The target is a PE domain-containing protein from Mycobacteroides, possibly a single domain of it. Its binding site is an exposed β-strand with helices and loops on either side, and the binder is an 89-residue minibinder. All complexes are modelled, so structures and outcomes alike are predictions rather than measurements.

Target sequence: MSWRNTASAEAQEALDTLLSTSIDLAVQNLQKSDSFIPFAVTVNAGQEHSLLSGAGEDAKQTIATLERELASQKDDLAAYALAYDTYVAALGSDAIEVRLQHREGAAMTVHAPYSKRGSIVEVGDLIAQSTTRTIW

Starting binder: LILRLRINPETDDPDDVMDEFLRRVIREQAEEHPRIADVARRMYAIRQAYRRGELSDEEYDQRLEELYASSPKPIGLLFILFHLLVFGN

Folding the sequences together gives this model.
């Protein structure tokens, strides 16, 4: 919310694109399976996009590995989104959590609450909050 | 293990991007991660048959679904994710 008023138009667009891409990927994966593997989506200074993911021992290990990989690329990245499955007790719901950061300084976490019945995935209203920067 | 796929959505041919990604996984992961390289190899073969016109869209989708279902679950989910990024489905 506050970052939208002070971030450049380029940064706002980059984060919006990364957010929508992350949620779409997670939802489509949840349509095909009971879970999705944590992943990161990035954009670099040359406007190339990357997807990073892998098979770790568990989700926490995969997330930690992704964080290290993102940090190792900080000089090349313009922005990233880190997405994974979680449960939000305050909402009483599973959620797609997306951590977003732009090198200009904007950082936020978004929760997309969801429910799944077979291949049908329903996503509720997104909940966004400003968060602490991690790699910049 | 982290796999990376790089794409410029405005300029790159998604078929070429996916096939280059699969070739790289096959080459680079064969020694330390042979099961991942094997799924990449099988996916590459399905894609080449499709690009040669040997498979309809429905046959392509069915072959991919069968590949994912016969793969260890984390590996299947991984390739579903990369395919979705590149093709949007």
């Amino acid at each position: 919310m506050s970052w939208r008023n002070t971030a450049s138009a380029e940064a706002q667009e980059a984060l919006d694109t990364l957010l929508s891409t992350s949620i779409d990927l997670a939802v489509q994966n949840l349509q095909k399976s009971d879970s999705f593997i944590p992943f990161a989506v990035t954009v670099n200074a040359g406007q190339e996009h990357s997807l990073l993911s892998g098979a770790g021992e568990d989700a926490k290990q995969t997330i930690a590995t992704l964080e290290r990989e993102l940090a190792s690329q900080k000089d090349d990245l313009a922005a990233y989104a880190l997405a994974y499955d979680t449960y939000v007790a305050a909402l009483g719901s599973d959620a797609i959590e997306v951590r977003l950061q732009h090198r200009e300084g904007a950082a936020m976490t978004v929760h997309a609450p969801y429910s799944k019945r077979g291949s049908i995935v329903e996503v509720g209203d997104l909940i966004a909050q400003s968060t602490t920067r991690t790699i910049w | 293990l982290i796999l990376r796929l790089r794409i410029n959505p405005e300029t790159d041919d998604p078929d070429d991007v996916m096939d280059e990604f699969l070739r790289r996984v096959i080459r680079e992961q064969a020694e330390e991660h042979p099961r991942i390289a094997d799924v990449a190899r099988r996916m590459y073969a399905i894609r080449q048959a499709y690009r040669r016109g040997e498979l309809s869209d429905e046959e392509y989708d069915q072959r991919l679904e069968e590949l994912y279902a016969s793969s260890p679950k984390p590996i299947g989910l991984l390739f579903i994710l990369f395919h979705l990024l590149v093709f949007g489905n």

The binder's first strand pairs with the target's, with the backbones of binder L3, L5 and I7 hydrogen-bonded to target S53, L51 and H49. The binder's fourth helix lies alongside, over target L25, I37, F39 and L51. Each mutant carries a replacement in the template, meaning the best binder so far.

Engineered into the starting template, L1F is predicted to preserve binding. The N-terminal leucine only grazes target S53, G54 and A55, while phenylalanine rests against A55. Covering so small a side chain seems to add little, and L1 stays.

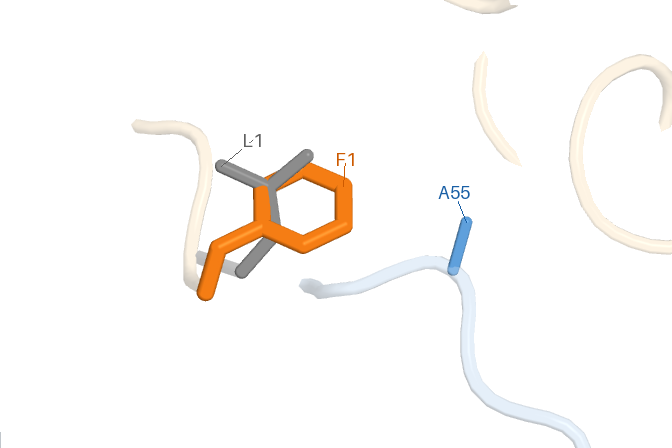
L1F beside target A55, with the old side chain gray, the new one orange and target residues blue. These views use one predicted model apiece and draw its polar contacts as dashes; the text counts only contacts that most of the models share.

Mutant I2E, modelled against the target, shows a large loss in affinity. Just ahead of the binder's first strand, isoleucine nestles among target L52, S53, T65 and L66. Glutamate gives up these contacts and lies against target E69. Lost hydrophobic packing and repulsion between like charges probably both contribute. The template keeps I2.

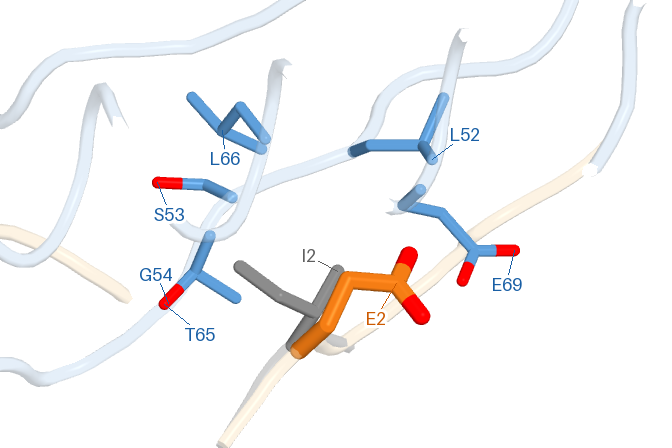
I2E with target L52, S53, T65, L66 and E69.

Should L3W be adopted, the target is expected to be held far more weakly. Both residues make the same backbone hydrogen bond from the first strand to target S53, so the contacts do not explain the loss. The bulky indole may be hard to fit within the binder itself. L3 is retained.

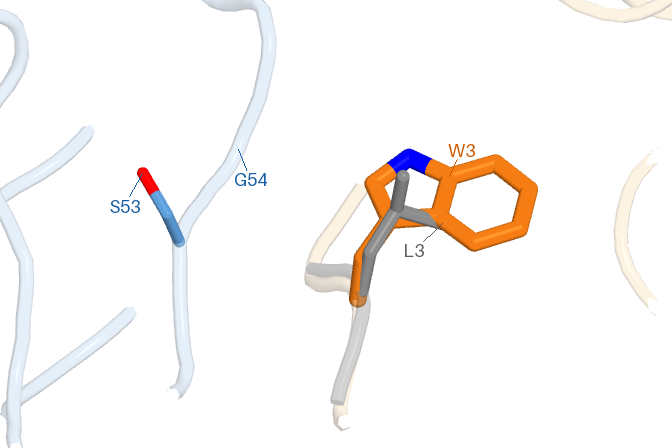
L3W with target S53 and G54.

Built into the template, R4Q tightens predicted binding. In the first strand, arginine lies across target S50 and L52 and forms a salt bridge with target E69. Glutamine keeps the packing and trades the bridge for hydrogen bonds to target S50 and Q73, while binder P74 gains contact with target A55. A shorter, neutral amide, able to both donate and accept hydrogen bonds, appears to suit these polar neighbours better. The R4Q mutant becomes the template.

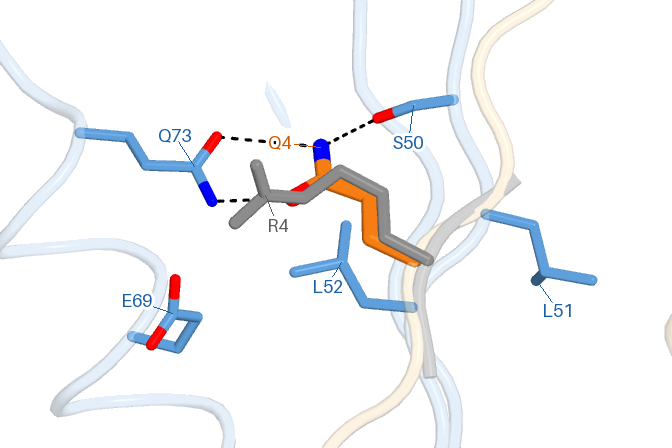
R4Q with target S50, L52, E69 and Q73.

Mutant L81H shows a loss in computed affinity. From the fourth helix, leucine presses on the hydrophobic target residues F39 and L51. Histidine keeps F39 but leaves L51, touching target N29 and I37 and hydrogen-bonding to target N29 and S53. The new bonds probably fail to repay the cost of burying a polar ring in a greasy patch. L81 stays.

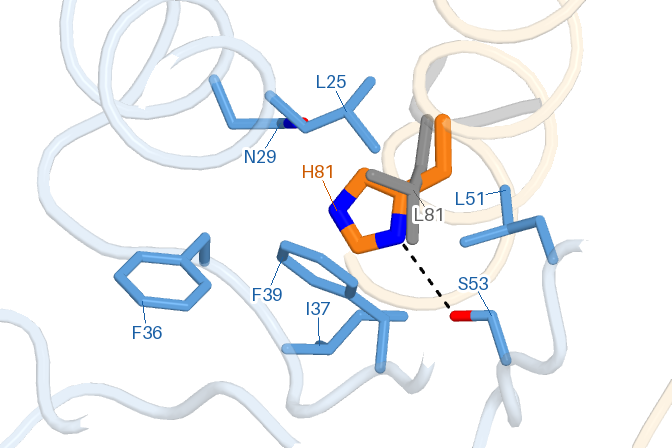
L81H with target N29, I37, F39, L51 and S53.

Should E32K be adopted, the target is predicted to be held about as tightly. This binder loop position makes no lasting contact with the target as either residue, which is presumably why reversing its charge matters so little. The template is unchanged.

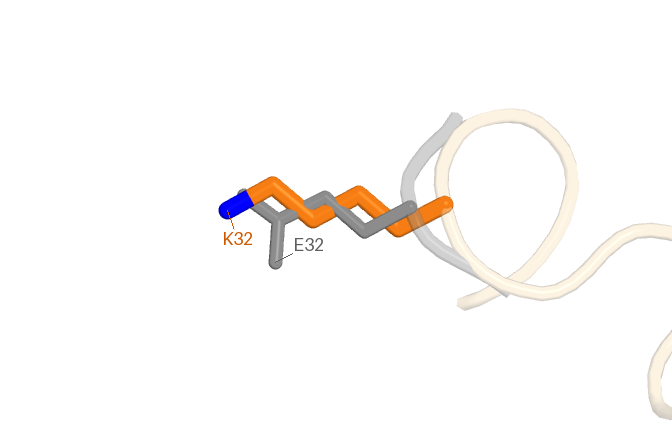
E32K on the binder, with no target residue near enough to be drawn.

Introduced into the template, I2V leaves modelled binding much the same. Valine still meets target L52, T65 and L66 and exchanges target S53 for E69, while binder P74 parts from target A55. The smaller branched side chain seems to retain the hydrophobic contact that glutamate lost, but it brings no advantage and is not kept.

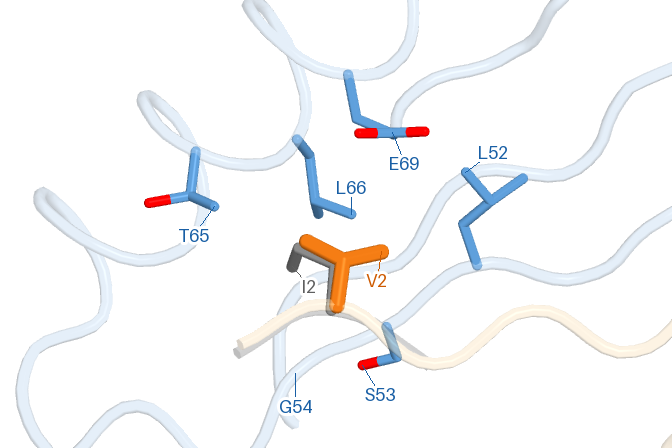
I2V with target L52, S53, T65, L66 and E69.

Mutant L85F, modelled against the target, gains affinity. Leucine at this fourth-helix position touches target L25 and L51. Phenylalanine holds both and also reaches H49 and S50 on the target strand. Its broad ring likely fills the space between the target's helix and strand more completely. The template now carries R4Q/L85F.

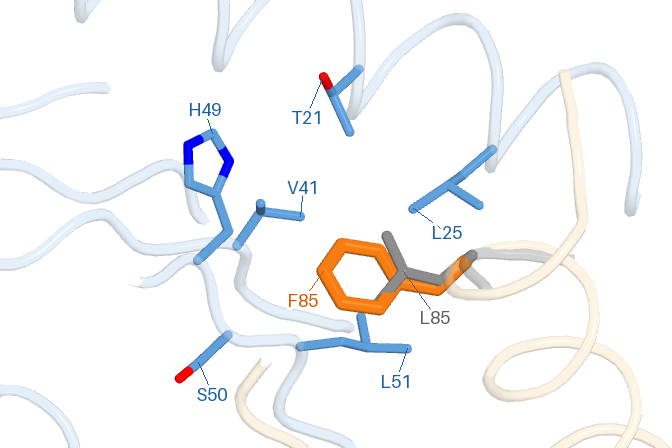
L85F with target L25, H49, S50 and L51.

Should I2V be adopted in this new template, the expected hold on the target is about equal. Valine again sits against target L52, T65 and L66 without reaching S53, and binder P74 again loses target A55. The tolerance thus appears with either residue at binder position 85. I2 remains.

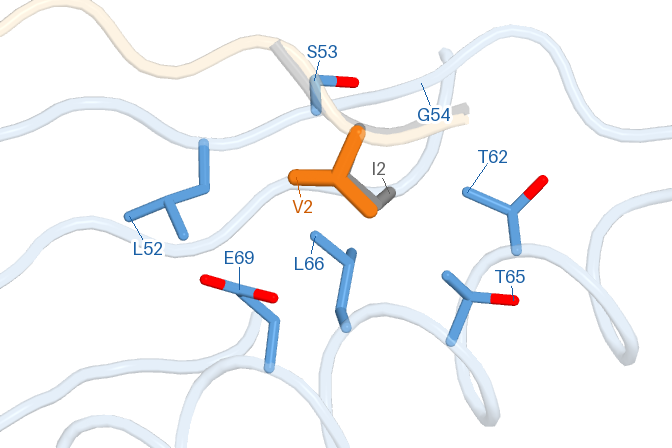
I2V with target L52, S53, T62, T65 and L66.

Engineered into the template, R6K preserves predicted binding. In the first strand, arginine leans on target E48, whereas lysine leans on target S50. Binder L78 and L81 also pick up target I37. The positive charge is conserved and the shifted contacts bring no clear benefit, so R6 stays.

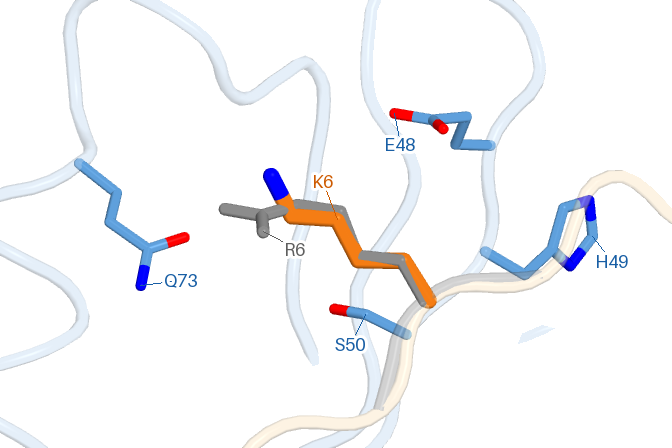
R6K with target E48, H49, S50 and Q73.

Mutant L78V shows essentially no change in computed affinity. On the fourth helix, leucine covers target S53 and G54. Valine covers target I37, G54 and A55 instead, and binder P74 gains target E57. One modest nonpolar contact seems to stand in for another, and the template keeps L78.

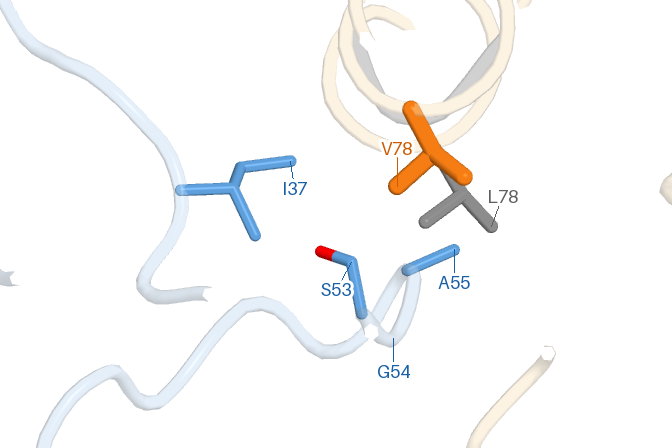
L78V with target I37, S53, G54 and A55.

With N8Q in place, the target is expected to be held about as firmly. In the loop after the first strand, asparagine only brushes target G46, Q47 and E48. The longer glutamine hydrogen-bonds to the backbone of G46 and E48 and rests on E48, while binder L78 adds target A55. Such bonds may do little more than replace those to water. N8 is retained.

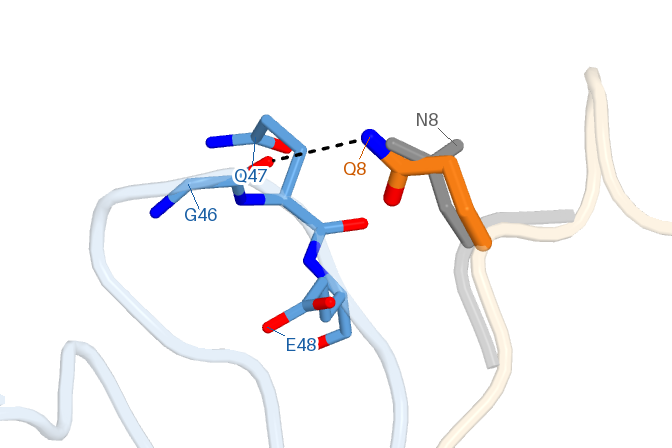
N8Q with target G46, Q47 and E48.

Placed in the template, R6P is predicted to maintain binding. Proline touches target E48 as arginine does, although binder P74 loses target A55 and binder F85 loses target H49. Proline often disrupts strands, but it may be tolerated here because the flanking binder residues 5 and 7 supply the backbone bonds to the target. It is not carried forward.

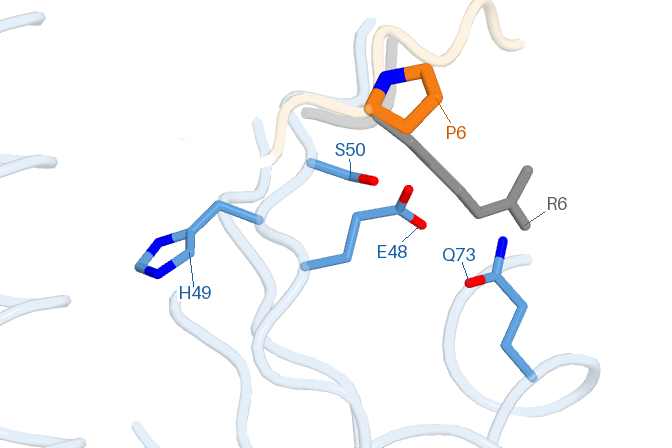
R6P with target E48, H49, S50 and Q73.

Mutant L3V matches the template in modelled affinity. The strand's backbone bond to target S53 persists, while binder L78 gains target I37 and A55 and binder L81 gains target I37. Set beside L3W, this suggests that the position accepts a smaller aliphatic side chain more readily than a much larger ring. L3 stays.

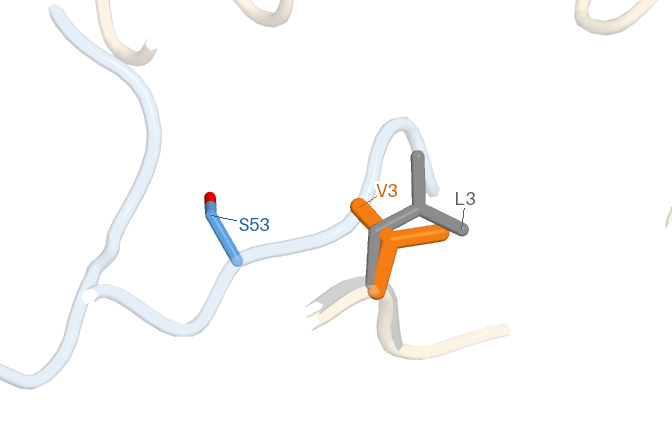
L3V with target S53.

Should I7R be adopted, the predicted hold on the target is about the same. Arginine loses isoleucine's packing against target H49 but keeps the backbone hydrogen bond to it. This end of the binder strand appears to rely mainly on its backbone. The template keeps I7.

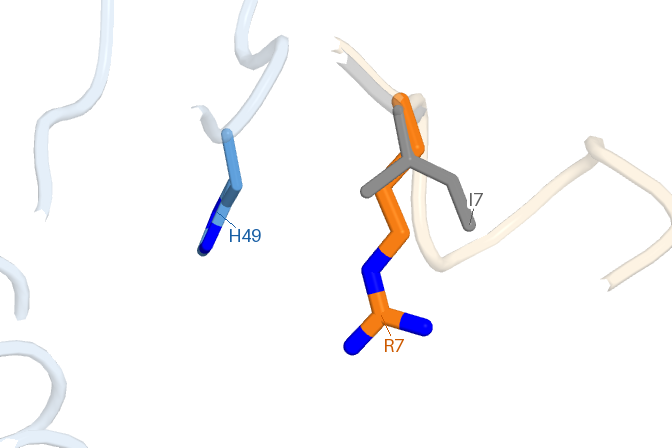
I7R with target H49.

Engineered into the template, F82L preserves computed binding. From the fourth helix, phenylalanine spans target L51 and S53, while leucine reaches only L51. Binder L78 and L81 gain target I37, which may offset the smaller footprint, or covering L51 may simply be enough. F82 is retained.

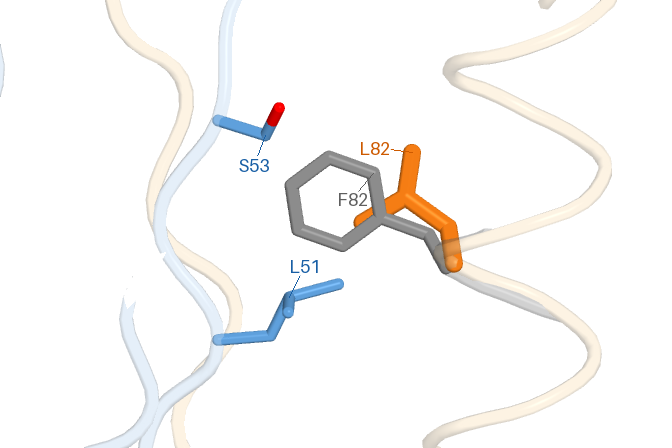
F82L with target L51 and S53.

The best design overall is R4Q/L85F. It is predicted to bind far better than the starting binder, and its interface is modelled with confidence.

Final binder: LILQLRINPETDDPDDVMDEFLRRVIREQAEEHPRIADVARRMYAIRQAYRRGELSDEEYDQRLEELYASSPKPIGLLFILFHLFVFGN

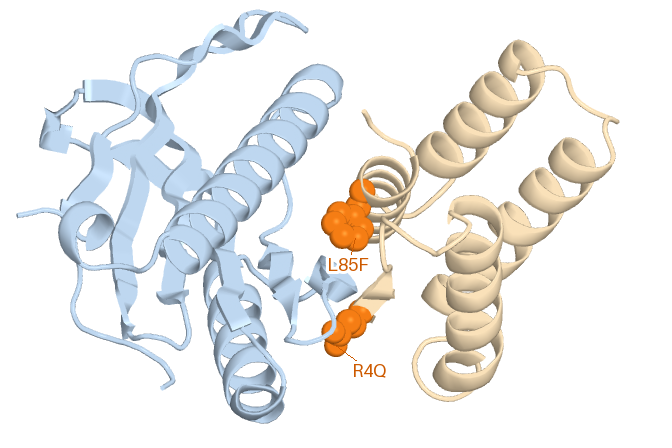
The final complex, with the target pale blue, the binder pale orange and the side chains from R4Q/L85F as orange spheres.

The predictions favor a binder that pairs with the target strand through the backbone of positions 3, 5 and 7 and covers the hydrophobic surface on both sides. On one side, binder position 2 suits isoleucine or valine against target L52, T65 and L66, and position 4 does better with glutamine bonded to target S50 and Q73 than with a salt-bridging arginine. On the other, the fourth helix suits nonpolar residues around target L25, F39 and L51: leucine at binder position 81, phenylalanine or leucine at 82, and phenylalanine at 85.

Binder positions 1, 6, 7, 8, 32 and 78 tolerate the replacements tried. The models argue against a negative charge at position 2 beside target E69, a side chain as bulky as tryptophan at position 3, and a polar ring at position 81, even one that adds hydrogen bonds.